# Nanobody designs against a RusA family endodeoxyribonuclease

The target is a RusA family crossover junction endodeoxyribonuclease from Megamonas funiformis.

Target sequence: MKEPITPTKEMLDRELQLILPIGKSVNHCYITTRNGIKILNKEAKQWFKTVEQIIKQEVLIQGWTKTELTKIVAEAKVYWKDYRTRDTNNLDKNLCDALEGIVLDNDCYLLIRWIDWEVDKNNPRIELKIRVFNPKKDKWIFLTEPLAGRYFSVNIENVAERKKKEG

Starting nanobody, numbered sequentially along the chain: EVQLVESGGGTVQPGGSLRLSCEVSGTNFMIIGMGWDRQAPGKQRELVATITNTGVIEYADSVKGRFAISRDKDKNTVYLEMNNLKPEDTAVYYCDVQTYDYDLNGLIDSWGQGTQVTVSS

This is the structural model for those sequences.
């Protein structure tokens, strides 16, 4: 995996919006040949063909240029057909494969973030907001010590008074 | 499959306005894009305006600045506001929709039956 480039201001201002049909999980996309080779089943092949058409059309009309060596964030919301128990993690592989080669060069730079889910019986879909990773917006802060002094400007007299009343 | 219900056509004088609407209904589908075509007598059908499900809009040059396309995402309805109508806008206007159909696992193009718009003095 090559080091990602530092994005320019122009790159950080771009956004691509996609609405894609819900695909099947990875477990349901493949069949095994007699030689032990896994290949996509007919339904999965058609789904990828259709989704590629949708993505290519939107990339063109929205003016998105395929990125190279660039971290990409895809914020995702799924609208399920019904309330059956489902896991968005089962969609990630197919989304990554569909976006690779059209939206970005390699899915190792793709960061899918599942934001929410809802049910829409009539119009099941995945909504995606795709943008370049922004170090200022996407800053990761991992705290190594408690913030007690910053959160606990508590009046200790109030705590003592409460104990006197209970005791 | 989806069904299309068009409304809003009629006869107006030059300079008048009309609002067309088209509601898309059905189950187990996803809208890709919506729009309007028109066909005048003896002419080829021409694209008037389109809007994608992500909100990207395009107009034919002949209507740019006079017509406005919009949609109501909650109702799967597309509208065409036609202002400053001219006799050359006289045509049958067709709602067109492209959808992904989950049952057929593919893209489907659908058109309405059309609504007549007549601009005459």
């Amino acid at each position: 995996m090559k080091e990602p480039i530092t994005p320019t201001k122009e790159m950080l201002d771009r956004e691509l919006q996609l609405i894609l049909p819900i695909g099947k999980s990875v477990n349901h996309c493949y069949i095994t040949t007699r030689n032990g080779i896994k290949i996509l089943n007919k339904e999965a092949k058609q789904w990828f063909k259709t989704v590629e058409q949708i993505i290519k059309q939107e990339v063109l009309i929205q003016g998105w240029t395929k990125t190279e060596l660039t971290k990409i964030v895809a914020e995702a919301k799924v609208y399920w057909k019904d309330y059956r128990t489902r896991d968005t993690n089962n969609l990630d592989k197919n989304l990554c494969d569909a976006l690779e080669g059209i939206v970005l060069d390699n899915d190792c730079y793709l960061l899918i973030r599942w934001i929410d889910w809802e049910v829409d019986k009539n119009n099941p879909r995945i909504e995606l907001k795709i943008r370049v990773f922004n170090p200022k917006k996407d800053k990761w802060i991992f705290l190594t010590e408690p913030l007690a002094g910053r959160y606990f400007s508590v009046n200790i007299e109030n705590v003592a008074e409460r104990k006197k009343k209970e005791g | 499959e989806v069904q299309l219900v068009e409304s809003g056509g009629g006869t107006v004088q030059p300079g008048g306005s009309l609002r067309l609407s088209c509601e898309v209904s059905g189950t187990n589908f996803m809208i890709i894009g919506m729009g309007w075509d028109r066909q005048a007598p003896g002419k080829q059908r021409e694209l008037v305006a389109t809007i994608t499900n992500t909100g990207v809009i395009e107009y034919a040059d002949s209507v740019k600045g006079r017509f406005a396309i919009s949609r109501d995402k909650d109702k799967n309805t597309v509208y065409l506001e036609m202002n400053n109508l001219k006799p050359e806008d006289t045509a049958v206007y067709y709602c067109d929709v492209q959808t992904y159909d989950y049952d057929l696992n593919g893209l489907i193009d659908s058109w309405g039956q059309g609504t007549q718009v007549t601009v005459s003095s």

All structures and outcomes here are computed predictions, not experimental measurements.

## I57K

I57, in the binder's CDR2, has no steady contact with the target. With lysine there, the design ranks worse than the starting nanobody, which remains the parent. K57 makes no steady contact either, so the interface does not explain the drop.

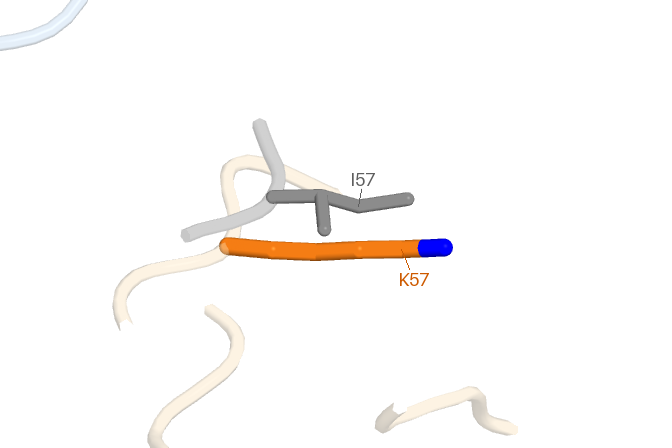
I57K, with no target residue near enough to draw; close-ups show old side chains in gray, new ones in orange and target residues in blue. Here and below, any dashes link polar atoms that lie close in one sampled model; the description keeps to bonds found in a majority of the models.

## Y100F

Y100 in CDR3 lies against target P21 and T50. Removing its hydroxyl gives a better predicted binder, which becomes the parent. F100 keeps both contacts, while binder N105 gains target W47 and a backbone hydrogen bond to T50, and binder L107 reaches target I54. Binder F29 and N76 lose their hold on target N122 and N123. A plain nonpolar ring probably seats CDR3 more snugly against the helix.

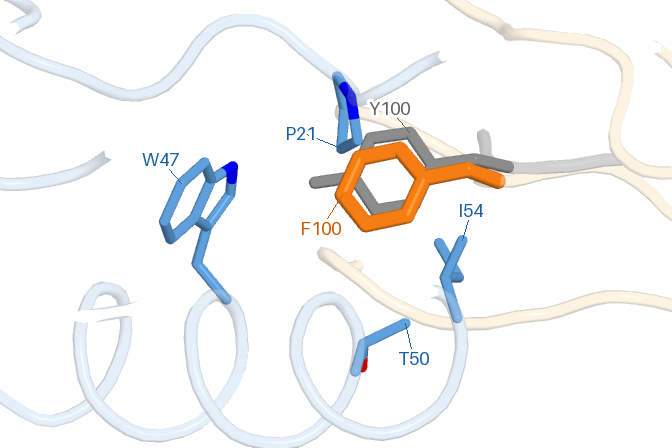
Y100F with target P21, W47, T50 and I54.

## M30I+N105F+L107F

M30 in CDR1 spans target I19, L20, P21 and R125. In CDR3, N105 touches target Q46 and W47 and hydrogen-bonds to E43 and T50, while L107 covers T50 and I54. This design ranks far worse, and the parent stays. I30 no longer reaches I19 or L20, and F105 loses the hydrogen bonds, although F107 adds Q53. Shorter reach and lost polar anchoring are both plausible causes.

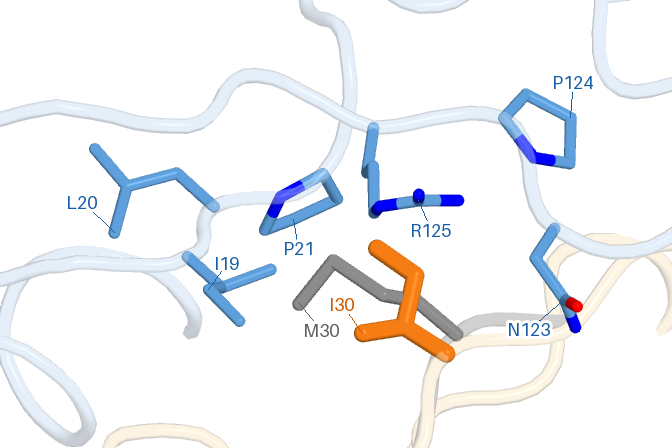
M30I with target I19, L20, P21 and R125.

## N53I+T54A+F100S

In CDR2, N53 touches target I19, and T54 lies along L18 and I19 while hydrogen-bonding to target E58. F100 contacts target P21 and T50. The result is a much poorer predicted binder and is dropped. No reliable complex emerges. Losing both the threonine hydroxyl and the aromatic ring may weaken both loops at once.

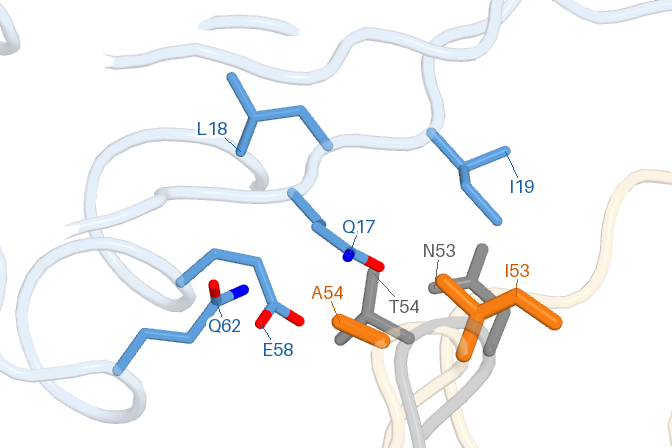
T54A and N53I with target Q17, L18, I19, E58 and Q62.

## I32L+T54Q+F100W

I32 in CDR1 touches target I54, T54 hydrogen-bonds to target E58, and F100 rests against P21 and T50. Together the edits rank worse and are not kept. L32 retains its contact, and Q54 trades the E58 bond for bonds to the target backbone at Q17 and I19. W100 spreads onto target Q46 and W47, which binder N105 loses along with its E43 bond. The larger ring may crowd out its neighbor, though no edit is isolated.

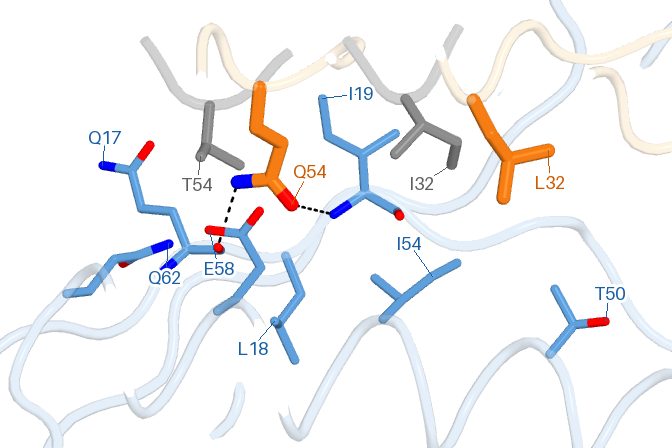
T54Q and I32L with target Q17, I19, I54 and E58.

## F100I

Here only F100, beside target P21 and T50, changes. The design ranks far worse, so phenylalanine stays. I100 touches the same residues, but binder Y102 loses its contact and hydrogen bond with target I22. Hydrophobicity alone seems insufficient: a flat ring may support the loop in a way that a branched chain cannot.

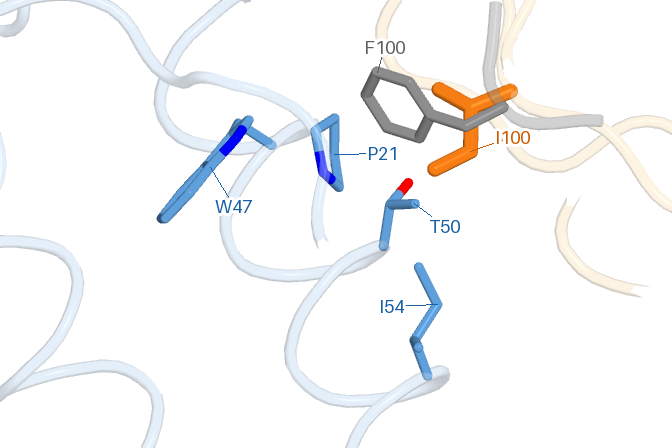
F100I with target P21, W47, T50 and I54.

## V56A+Q98L+Y102F

V56 in CDR2 touches target I61, and Q98 in CDR3 has no steady partner. Y102 lies against target P21, I22 and P124, hydrogen-bonding to the backbone of I22 and P124. The combination is a better predicted binder, and all three edits carry forward.

A56 adds target Q62, L98 grazes Q57, and F102 contacts I22, N123 and P124 without the hydrogen bonds. Binder T52 gains a hydrogen bond to target E58, and binder T54 reaches Q17. The smaller alanine may let CDR2 settle closer, but the credit cannot be divided.

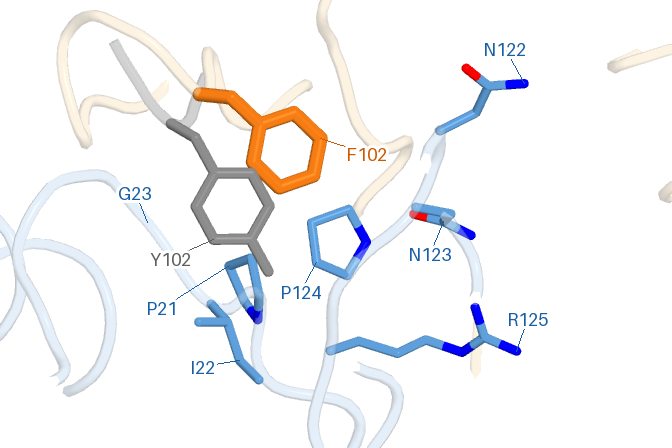
Y102F with target P21, I22, N123 and P124.

## G33S+D103A+D109N

G33 in CDR1 and D109 in CDR3 have no steady target contacts, and D103 only brushes target K24. This design ranks better and becomes the parent. S33 hydrogen-bonds to target Q57, while A103 still brushes K24 and N109 stays out of contact. The new bond is the most visible explanation, though removing two negative charges could also matter.

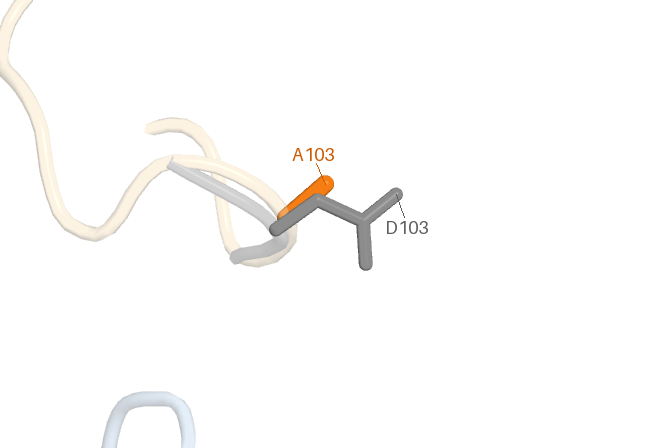
D103A, with no target residue near enough to draw.

## L107I

L107 covers T50, Q53 and I54 on the target helix. Its isomer makes a poorer predicted binder, so leucine stays. I107 misses I54; binder M30 also loses target R125, and F100 and N105 lose target G23. Leucine branches farther from the backbone, which probably gives it the reach this surface needs.

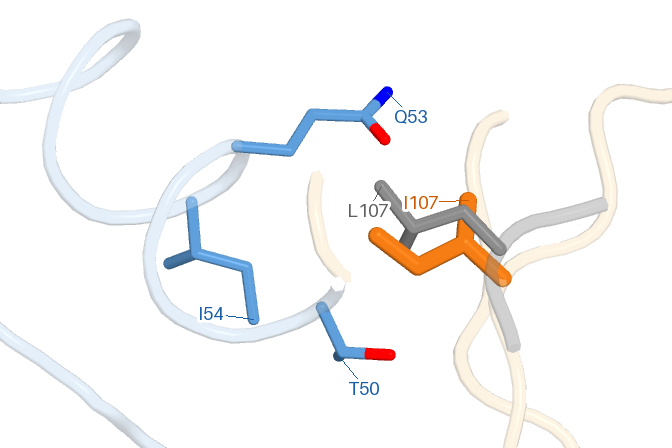
L107I with target T50, Q53 and I54.

## N53Y+E58D+G106R

Binder N53 touches target I19, binder E58 touches target I61, and G106 in CDR3 skims target Q46 and T50. The design ranks far worse and is set aside. Y53 adds a hydrogen bond to target N123, and D58 keeps I61. R106 contacts Q46, while binder N105 loses Q46, W47 and its E43 bond. Replacing glycine with a bulky residue may distort this part of CDR3.

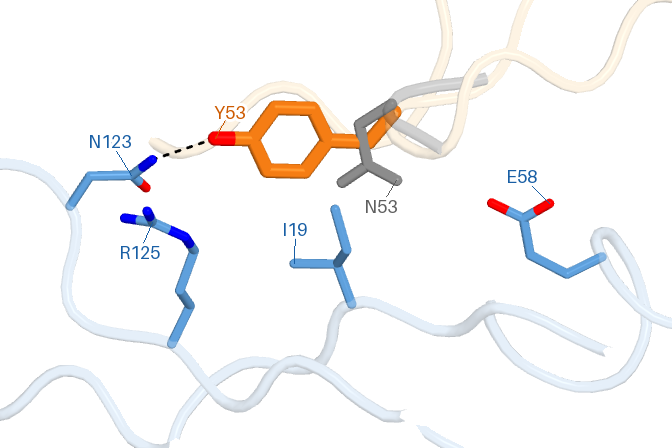
N53Y with target I19, E58, N123 and R125.

## T54Y+N105S+L107Y

T54 lies along target Q17 to I19 and hydrogen-bonds to target E58 and Q62. N105 contacts target G23, K24, Q46 and W47, with hydrogen bonds to K24, E43 and T50. L107 covers target T50, Q53 and I54. A much poorer predicted binder results, leaving the parent unchanged. Its placement is too uncertain to read contacts from. Tyrosine may be too bulky at either site, and serine too short to replace asparagine.

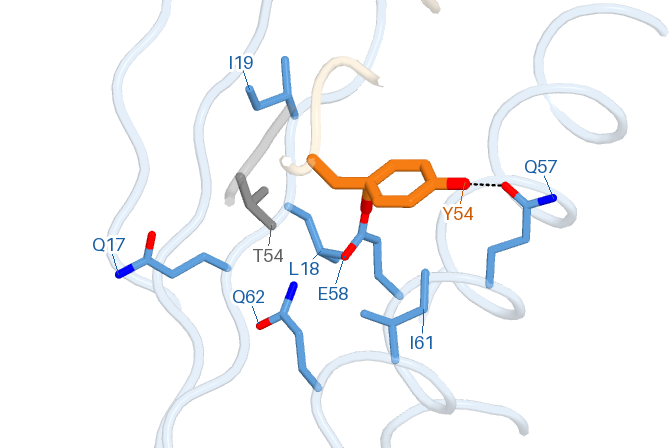
T54Y with target Q17, L18, I19, E58 and Q62.

## T52V+L104M+L107H

T52 hydrogen-bonds to target E58, L104 in CDR3 grazes target Q46, and L107 lies on the helix from T50 to I54. These edits rank far worse and are discarded. V52 touches E58 but lacks the bonding hydroxyl, and M104 remains peripheral. H107 hydrogen-bonds to target T50 and Q53 but leaves I54. The bonds from binder S33 to Q57 and T54 to Q62 also disappear, so the new polar contacts apparently cannot repay the losses.

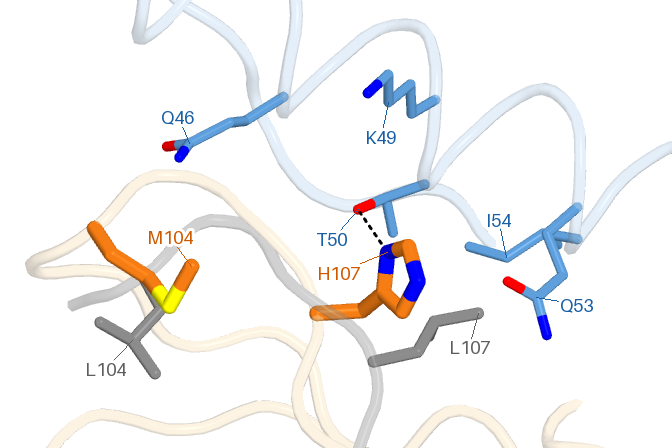
L107H and L104M with target Q46, K49, T50, Q53 and I54.

## N53L+E58L+L107P

Binder N53 and E58 touch target I19 and I61 respectively, and L107 reaches target T50, Q53 and I54. The design is a poorer predicted binder and is not adopted. Both new leucines keep the old contacts, but P107 touches only target K49 and T50. Binder S33 and T54 again lose their bonds to Q57 and Q62. Proline's short, rigid ring is a plausible culprit, though it is not tested alone.

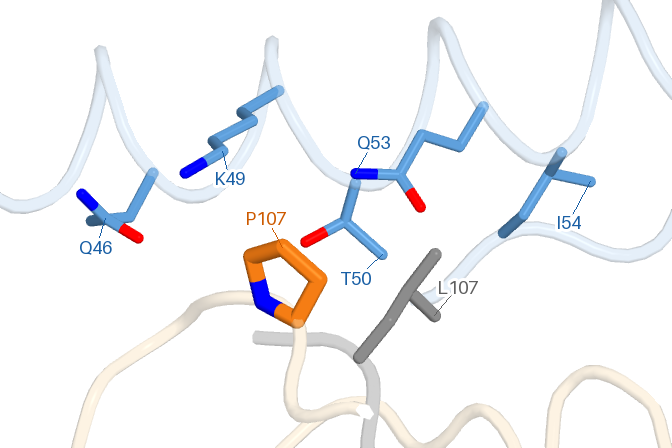
L107P with target K49, T50, Q53 and I54.

## F102Y

F102 sits among target P21, I22, N123 and P124. Restoring tyrosine leaves the ranking about the same, and the parent keeps phenylalanine. Y102 hydrogen-bonds to N123 and the P124 backbone but gives up P21 and I22, apparently an even trade. This suggests that the earlier gain from V56A+Q98L+Y102F owes more to the other edits.

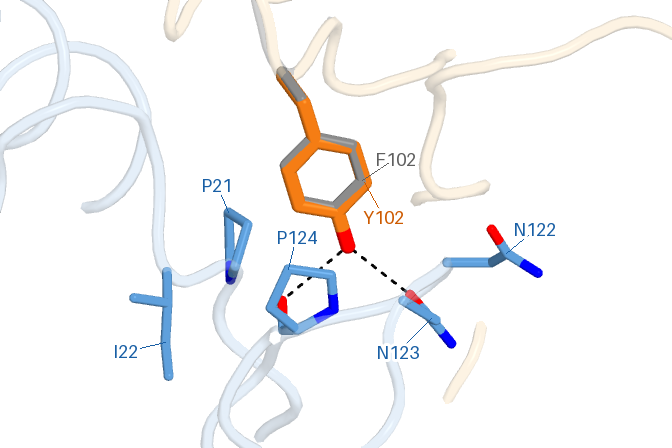
F102Y with target P21, I22, N123 and P124.

## T54N+N105D+L107F

T54 hydrogen-bonds to target E58 and Q62, N105 bonds to the target backbone at K24 and E43, and L107 covers T50, Q53 and I54. This design ranks far worse, and the parent stands. The prediction settles on no dependable binding arrangement. Aspartate matches asparagine in size but cannot donate a side-chain hydrogen bond, and it puts negative charge near target E43. That may contribute, alongside the other edits.

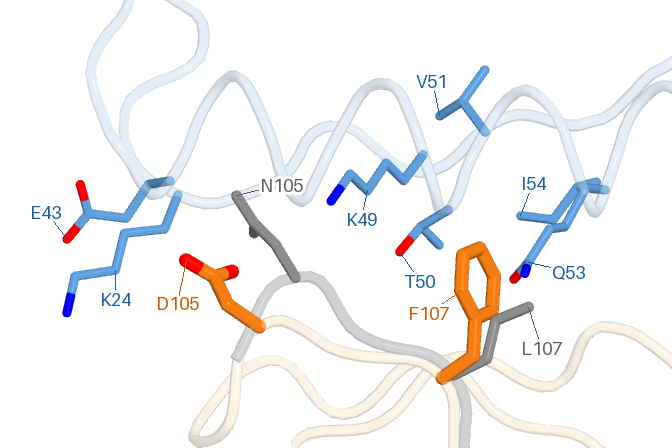
N105D and L107F laid onto the parent's pose, with target K24, E43, T50, Q53 and I54.

## M30N+I57L+G106R

M30 contacts target I19, P21, N123 and R125. Binder I57 now grazes target I61, and G106 skims Q46 and T50. The outcome is a much poorer predicted binder, which is not carried forward. N30 exchanges methionine's broad packing for a hydrogen bond to N123, L57 stays marginal, and R106 contacts Q46. Binder S33 also loses its Q57 bond. Lost nonpolar coverage at 30 and added bulk at 106 could both be responsible.

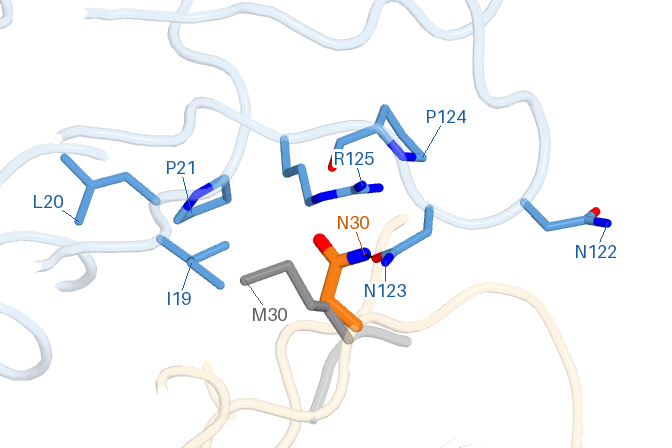
M30N with target I19, P21, N123 and R125.

## F29Q+M30L+N105R

F29 in CDR1 only brushes target N122, M30 bridges target I19 and P21 to R125, and N105 links the target's K24 loop to its helix. The design ranks far worse, so the parent is retained. No trustworthy pose is found. Arginine may be too long for the asparagine's site, but either CDR1 edit could share the blame.

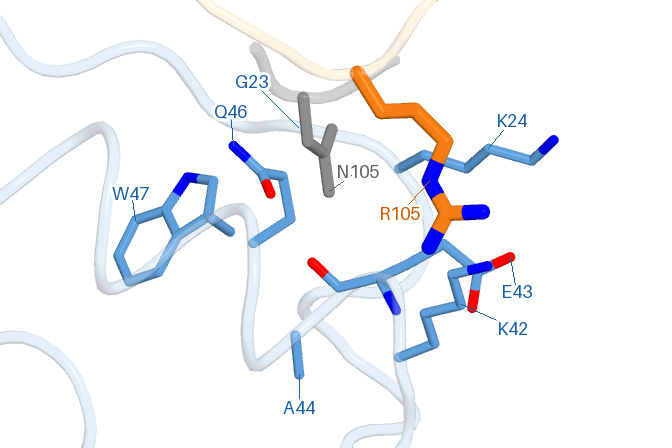
N105R laid onto the parent's pose, with target G23, K24, E43, Q46 and W47.

## The final design

The best design carries G33S+V56A+Q98L+Y100F+Y102F+D103A+D109N. It ranks far better than the starting nanobody, and its interface is predicted with confidence.

Final sequence: EVQLVESGGGTVQPGGSLRLSCEVSGTNFMIISMGWDRQAPGKQRELVATITNTGAIEYADSVKGRFAISRDKDKNTVYLEMNNLKPEDTAVYYCDVLTFDFALNGLINSWGQGTQVTVSS

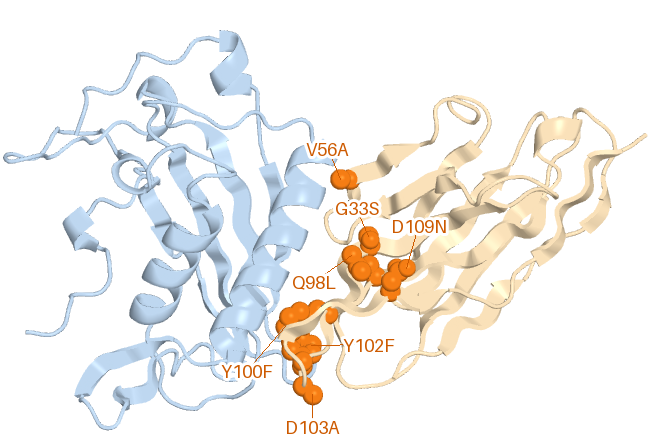
The final complex, with the target in pale blue, the binder in pale orange and side chains that differ from the start as orange spheres.

## What this target wants

The predictions favor shape-matched nonpolar side chains in CDR3, and single edits give the firmest evidence. At binder position 100, against target P21, G23, W47 and T50, phenylalanine ranks above tyrosine and far above isoleucine. At 107, leucine reaches target I54 and outranks isoleucine. Position 102, beside target P124, accepts phenylalanine or tyrosine about equally.

The remaining preferences rest on combined edits. The predictions favor small hydroxyl-bearing residues facing the target helix: S33 for target Q57, T52 for target E58, and T54 for target E58 and Q62, with a small A56 nearby. They also favor long, flexible M30 across target I19, P21 and R125, and the neutral amide of N105 bonding to the target backbone. Binder I32, N53 and E58 complete the interface at target I54, I19 and I61.

Every design that replaces M30, T54, N105 or L107 ranks worse, as does each with arginine at 106, so these edits are best avoided. Lysine at 57 also ranks worse, despite making no steady contact. New hydrogen bonds do not reliably help when they come at the cost of existing packing.